# Mutations in a nanobody against a Bacteriovorax response regulator receiver domain protein

Target, from Bacteriovorax sp. BSW11_IV: MRQGPALMKKIYFIERDRFLREFYEGFGKKYGVECYTDDSGIESTYIIKDMAPDVISLDVKTAIEVGLDEMMNVLNEEVISQIPVVLIQNPDEDLPEVLAKRAKKVLVRPLAIERLIDDLLE

Starting nanobody, numbered sequentially along the chain: QVQLVESGGGLVQAGGSLRLSCAASESTLSIYRMGWFRQAPGPEREFVATINWSSGSTYYRNSVKGRFTISRDNAKNTVYLQMNNMKPEDTAVYYCAAIYYLPGTRDGTETYWGQGTQVTVSS

Predicted structure:
Amino acid sequence: MRQGPALMKKIYFIERDRFLREFYEGFGKKYGVECYTDDSGIESTYIIKDMAPDVISLDVKTAIEVGLDEMMNVLNEEVISQIPVVLIQNPDEDLPEVLAKRAKKVLVRPLAIERLIDDLLE
Amino acid sequence: QVQLVESGGGLVQAGGSLRLSCAASESTLSIYRMGWFRQAPGPEREFVATINWSSGSTYYRNSVKGRFTISRDNAKNTVYLQMNNMKPEDTAVYYCAAIYYLPGTRDGTETYWGQGTQVTVSS
Repeated sequence: MRQGPALMKKIYFIERDRFLREFYEGFGKKYGVECYTDDSGIESTYIIKDMAPDVISLDVKTAIEVGLDEMMNVLNEEVISQIPVVLIQNPDEDLPEVLAKRAKKVLVRPLAIERLIDDLLE
Repeated sequence: QVQLVESGGGLVQAGGSLRLSCAASESTLSIYRMGWFRQAPGPEREFVATINWSSGSTYYRNSVKGRFTISRDNAKNTVYLQMNNMKPEDTAVYYCAAIYYLPGTRDGTETYWGQGTQVTVSS
């Protein structure tokens, strides 16, 4: 018997690269995961709080470009601080300590698409 | 200076449909996101639906999911809200919001609001 959508997970992607955002949108539909993709995360606390995602996937380069203070204001908002953050980084990128301390986990590109949901949620 | 012009509000019977539109004036600024909020008597203004401008990613308040659809026309800097199967609890003043990136730093933003349009759903 096919399981119903009661197990639908919710992932909030913060990613500046438009091709990766488009990939994540298609990924959600293909794997039955509710996804939202966001260029920056700024001005997004109302969406994140209403969605109550199971995880925030945060691209490290995006967080640096947005501004670490601004990003941490979002991630440490009272309600949002309870949501796990998984960092996605490219090889050879430095990882700011403030992000590392907030995050549950760091994944390094390239990512295996077939494991991505498990890697984000575990 | 960005101005948002909303239209499409009005009175509708429960189960009916309305379509709101919101056109943003021409600007040299890049749109980050547009969306709709609403305010009924008493409670604070609440989020309804949003669309990320570059990706087309949408998110809906749970109570409107499946009934409302947000869409955009990038060429006209216009966002639409198609509201189907409307209920009395949808009665509110609906506000368009547009968030723009500021020039210089890519991540400074500024939010503009429309004047609001009344939507009333009679039972």

All structures and binding outcomes below were computed, not measured.

## Trial 1: Thr111Pro

Carrying Thr111Pro, the nanobody was predicted to bind far more weakly than the starting design, which remained the template for mutation. Thr111, in CDR3, had only grazed target Glu43, and the variant had no reliable pose. Proline may have distorted the loop by restricting its backbone.

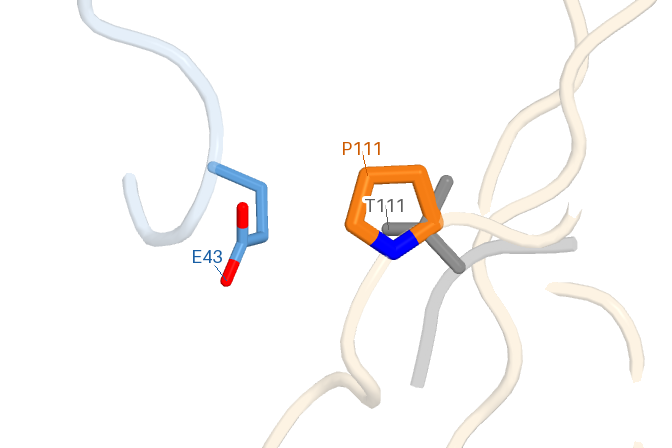
Thr111Pro near Glu43, overlaid on the template's pose, with the old side chain gray, the new orange and target residues blue. Each close-up shows one of several predicted models, with close polar atoms joined by dashes; the description keeps to bonds found in a majority of the models.

## Trial 2: Thr50Ser/Tyr59Phe/Ile99Ala

The Thr50Ser/Tyr59Phe/Ile99Ala form gripped the target far less tightly in the model and was discarded. In CDR2, Thr50 had packed against target Tyr36 and Ile47, and Tyr59 had hydrogen-bonded to target Asp50 and Met51. CDR3's Ile99 had rested on target Glu43. Each mutation trimmed a contacting side chain, and no dependable pose emerged.

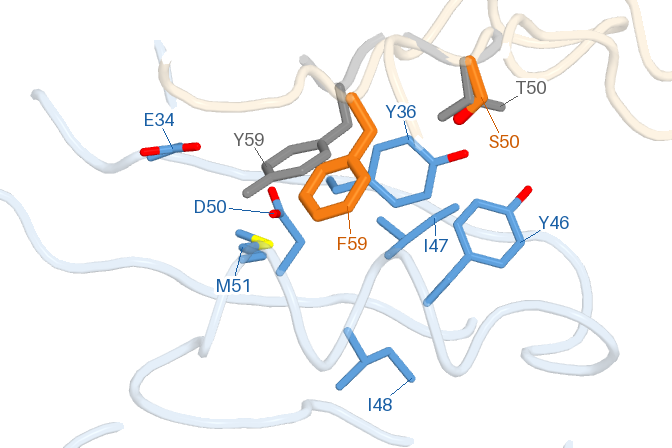
Tyr59Phe and Thr50Ser near target Tyr36, Ile47 and Asp50, overlaid on the template's pose.

## Trial 3: Ser57Asn/Thr58Ile/Thr109His

Taken together, Ser57Asn/Thr58Ile/Thr109His appeared to favor predicted binding, and the variant became the template. Asn57 exchanged serine's hydrogen bond to target Glu25 for an additional one to Thr37, on a target strand. Position 58 still only brushed target Tyr36, while His109 in CDR3 packed against target Ile42 and Glu43, which threonine had scarcely reached. Their contributions could not be separated.

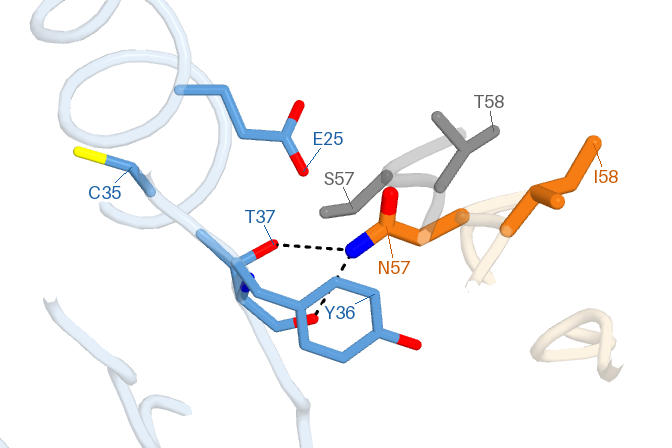
Ser57Asn and Thr58Ile beside target Glu25, Tyr36 and Thr37.

## Trial 4: Ser30Arg/Ile58Thr

The Ser30Arg/Ile58Thr variant was predicted to bind worse and was dropped. Position 30, in CDR1, made no lasting contact as either residue, and position 58 stayed marginal, so direct contacts did not explain the result. Elsewhere, binder Arg33 changed partners and lost its salt bridge to target Asp38, a possible indirect cause.

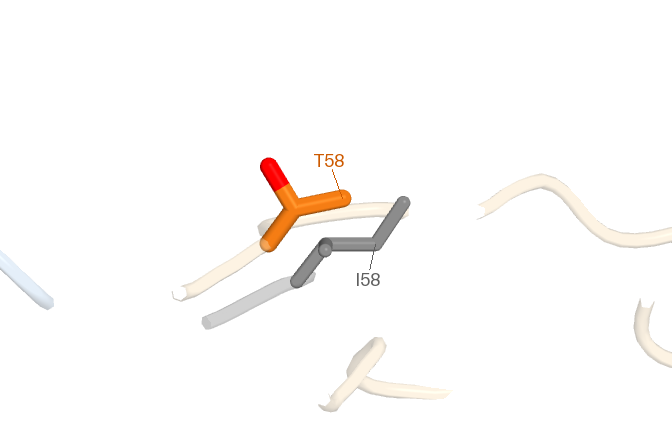
Ile58Thr, with no target residue close enough to be drawn.

## Trial 5: Thr50Val

After Thr50Val, the nanobody showed a gain in computed affinity, and the mutation was kept. Like threonine, valine packed against Tyr46 and Ile47 on a target helix. Replacing a hydroxyl with a methyl probably suited this hydrophobic patch, although hydrogen bonds also shifted at binder positions 32, 33 and 52.

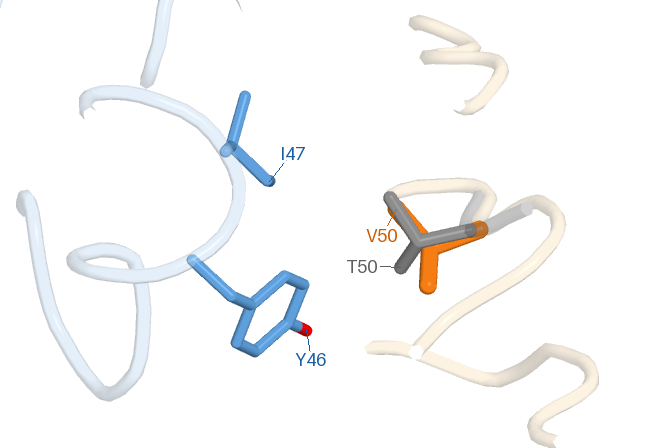
Thr50Val against target Tyr46 and Ile47.

## Trial 6: Tyr32Ser/Ser55Lys/Asn57Tyr

Against the template, the Tyr32Ser/Ser55Lys/Asn57Tyr variant lost heavily on predicted affinity and was set aside. Tyr32 in CDR1 had hydrogen-bonded to target Asp38, Ser40 and Ile42, and Asn57 to target Thr37. Lys55 introduced positive charge where serine had skimmed target Arg21. Lost bonds, crowding or repulsion might have contributed, but no trustworthy pose was available to distinguish them.

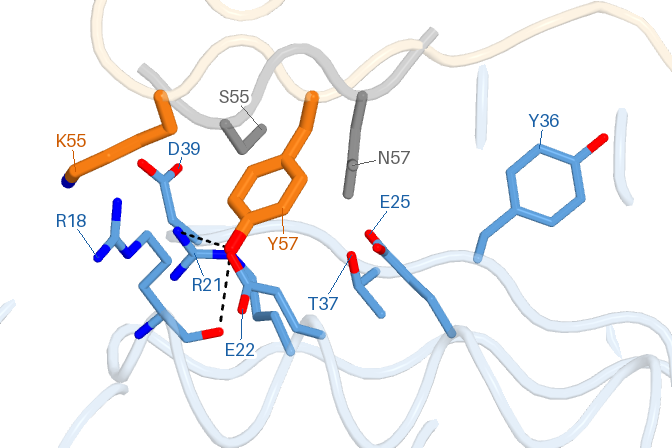
Asn57Tyr and Ser55Lys near target Arg21, Glu25, Tyr36 and Thr37.

## Trial 7: Asn57Gly/Tyr59Ile

Carrying Asn57Gly/Tyr59Ile, the nanobody was expected to be a far weaker binder, and the template stood. Gly57 lost the contacts with target Tyr36 and Thr37. Ile59 still packed against target Tyr36 and Ile47 but no longer reached Asp50 or Met51, and framework Asn62 also released target Asp50. Hydrophobic packing alone apparently could not replace these polar anchors.

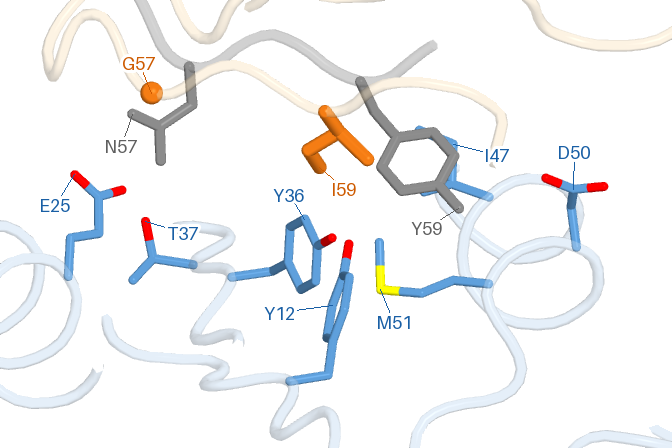
Tyr59Ile and Asn57Gly near target Tyr36, Thr37, Ile47 and Asp50.

## Trial 8: Tyr32Asn/Asn52Leu

The Tyr32Asn/Asn52Leu form gripped the target more tightly in the model and became the template. Of tyrosine's contacts, Asn32 kept only the hydrogen bond to Ser40, in a target loop. Leu52 in CDR2 packed against target Tyr36 and Asp38, which asparagine had hardly touched. Binder Arg33 and His109 gained hydrogen bonds to target Ser40 and Glu70, respectively. The new packing may have helped, but neither mutation was tested alone.

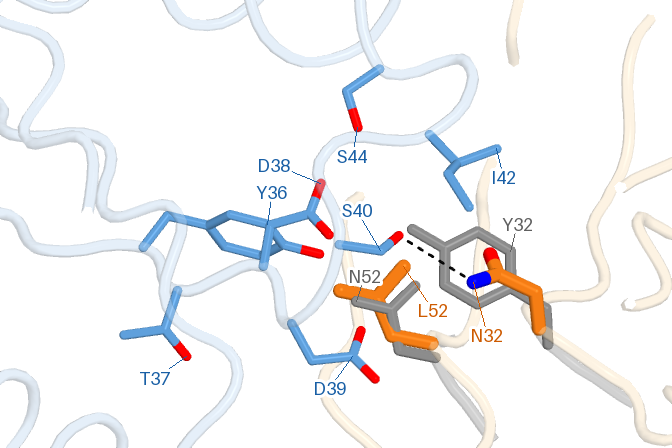
Tyr32Asn and Asn52Leu beside target Tyr36, Asp38 and Ser40.

## Trial 9: Arg33Ile

Taken on its own, Arg33Ile strongly disfavored predicted binding and was rejected. Arg33, in CDR1, had formed a salt bridge with target Asp38 and hydrogen bonds to target Ser40, Ser44 and the Ile42 backbone. Isoleucine's short, nonpolar side chain could supply none of these, which probably explained the absence of a credible pose.

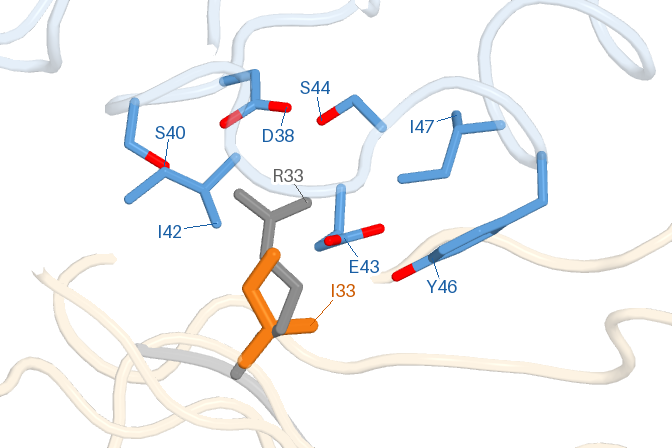
Arg33Ile near target Asp38, Ser40, Ile42 and Ser44, overlaid on the template's pose.

## Trial 10: Ser30Arg/Val50Ile

The Ser30Arg/Val50Ile variant was predicted to bind better, and both mutations were carried forward. Val50 had by then packed only against target Ile47, whereas the larger Ile50 also reached target Tyr46. Binder Asn32 gained packing on target Ile42. Since Arg30 made no steady contact, fuller filling of the hydrophobic patch was a plausible, though unisolated, explanation.

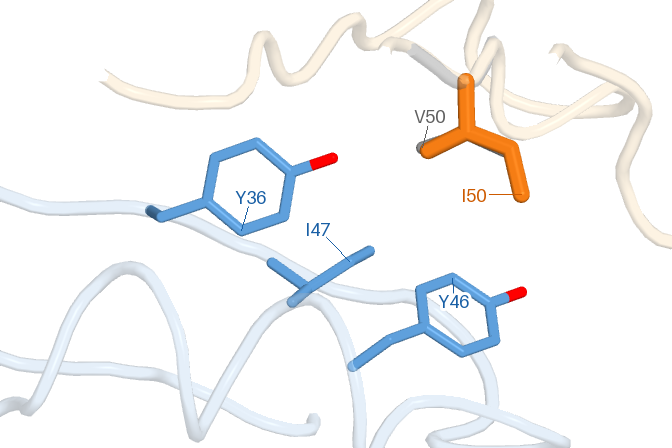
Val50Ile beside target Tyr36, Tyr46 and Ile47.

## Trial 11: Asn32Tyr

After Asn32Tyr, the nanobody showed a large loss in computed affinity, so asparagine was retained. Tyrosine engaged target Asp38 and Asp39 instead of Ser40 and Ile42. The pose shifted, separating binder Ile50 from target Tyr46 and binder Asn57 from target Tyr36. The ring had been accommodated in earlier templates, so its cost probably depended on later changes such as Leu52.

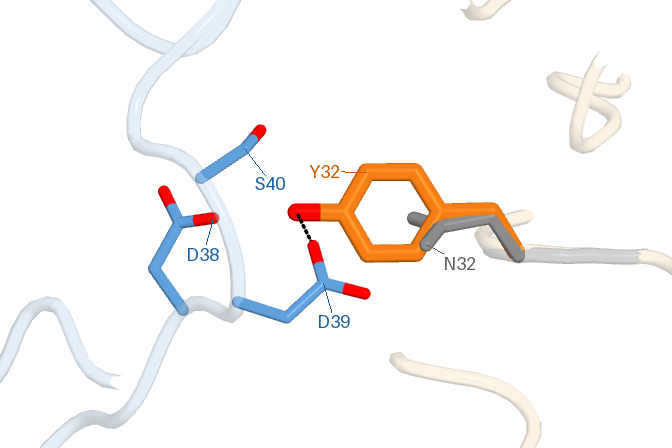
Asn32Tyr near target Asp38, Asp39 and Ser40, with the old binder overlaid on the new pose.

## Trial 12: Asn57Asp

Against the template, the Asn57Asp variant lost by a wide margin on predicted affinity and was discarded. Although similar to asparagine in shape, aspartate lost the contacts with target Tyr36 and Thr37 and lay close to target Glu25. Repulsion between the carboxylates was a likely cause, compounded by the loss of the amide's hydrogen-bond donor.

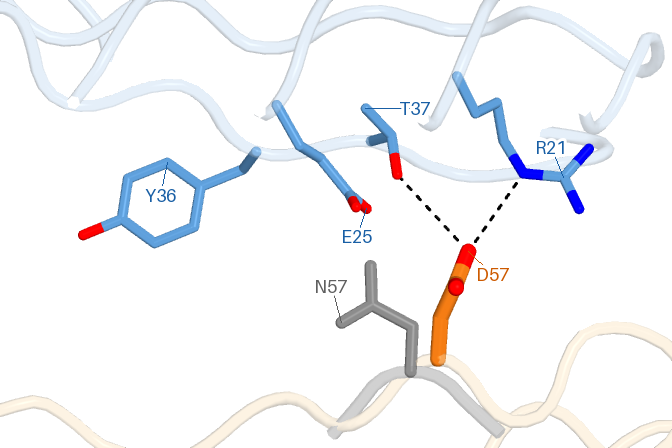
Asn57Asp near target Glu25, Tyr36 and Thr37.

## Trial 13: Ile50Leu/Tyr59Asn

Carrying Ile50Leu/Tyr59Asn, the nanobody was modelled as a far weaker binder, without a well-defined pose, and the template was unchanged. Leucine altered the branching of the side chain facing target Tyr46 and Ile47. Asparagine removed the ring that had spanned target Tyr36, Ile47, Asp50 and Met51. Either change could have disrupted the packing.

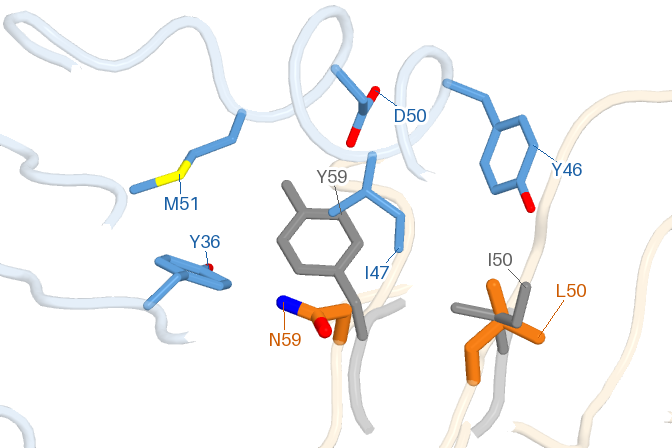
Tyr59Asn and Ile50Leu near target Tyr46, Ile47 and Asp50, overlaid on nothing but their shared close-up.

## Trial 14: Asn32Ser/Asn57Phe/Tyr59Trp

The Asn32Ser/Asn57Phe/Tyr59Trp form was expected to grip the target far less tightly and was abandoned. Ser32 shortened the side chain that had met target Ser40, Phe57 removed the amide facing target Thr37, and Trp59 replaced the phenol beside target Asp50. The larger rings may have crowded target Tyr36, but no convincing pose was obtained.

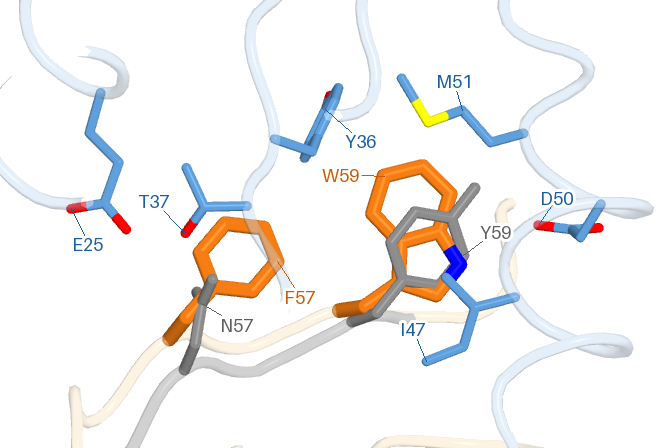
Tyr59Trp and Asn57Phe near target Tyr36, Thr37 and Asp50.

## Trial 15: Leu52Phe/Ile58Tyr

Taken together, Leu52Phe/Ile58Tyr appeared to disfavor predicted binding severely, and neither was kept. Phe52 packed against target Ile47 instead of Tyr36 and Asp38, while position 58 remained peripheral. Binder Arg33 lost its salt bridge and Asn32 its hold on the target loop, suggesting that the added bulk had displaced CDR1.

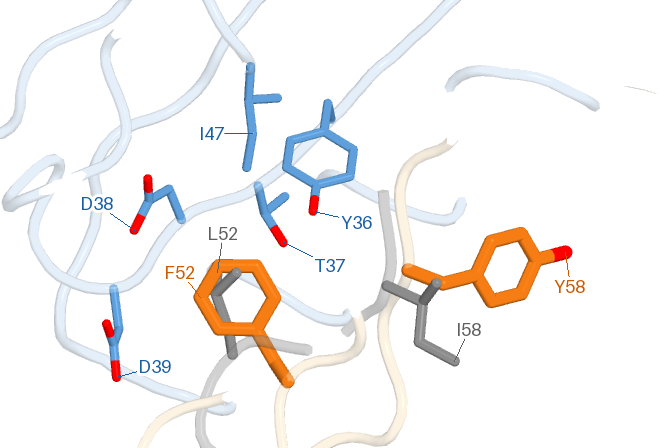
Leu52Phe and Ile58Tyr near target Tyr36, Asp38 and Ile47.

## Trial 16: Asn32Met

The Asn32Met variant was predicted to bind far worse and was not adopted. Asn32 had hydrogen-bonded to target Ser40 and packed against Ile42. No reliable pose emerged with methionine, whose longer, largely nonpolar side chain was probably a poor partner for the serine.

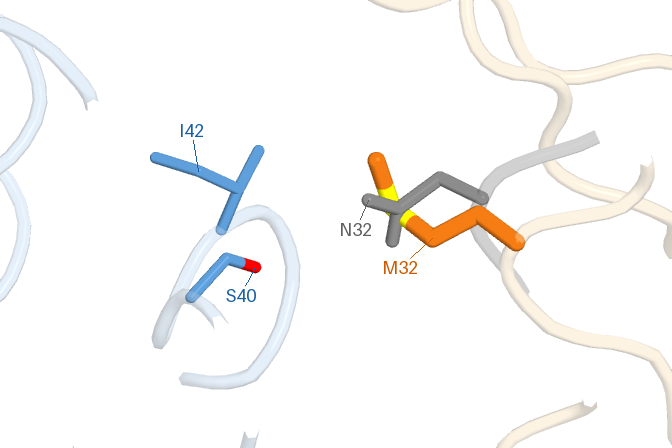
Asn32Met near target Ser40 and Ile42.

## The final design and the target's preferences

The best design, from trial 10, carried Ser30Arg/Tyr32Asn/Thr50Ile/Asn52Leu/Ser57Asn/Thr58Ile/Thr109His. It had a confidently modelled interface and far better predicted binding than the starting nanobody.

Final sequence: QVQLVESGGGLVQAGGSLRLSCAASESTLRINRMGWFRQAPGPEREFVAIILWSSGNIYYRNSVKGRFTISRDNAKNTVYLQMNNMKPEDTAVYYCAAIYYLPGTRDGHETYWGQGTQVTVSS

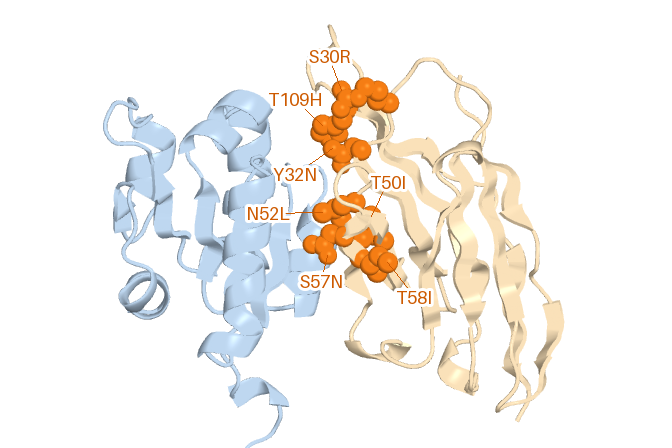
The final complex, with the target pale blue, the binder pale orange and side chains that differ from the start as orange spheres.

The predictions favored a hydrophobic CDR2 core bordered by polar anchors. Binder position 50 suited a branched aliphatic residue against target Tyr46 and Ile47, with framework Phe37 and Phe47 also covering Tyr46. Leu52 packed along the target strand, and Tyr59 combined ring packing with hydrogen bonds to target Asp50 and Met51, although it was never mutated alone. The best-supported polar choices were Arg33 for target Asp38, a compact amide at 32 for target Ser40, and a neutral amide at 57 for target Thr37. His109 added contacts with target Ile42, Glu43 and Glu70, while the value of Arg30 and Ile58 remained unresolved.

The predictions argued against losing Arg33, placing negative charge at 57 near target Glu25, enlarging position 32 in the final context, or introducing proline at 111. On evidence from combined mutations only, they also disfavored replacing Tyr59 or adding aromatic rings at 52 and 57.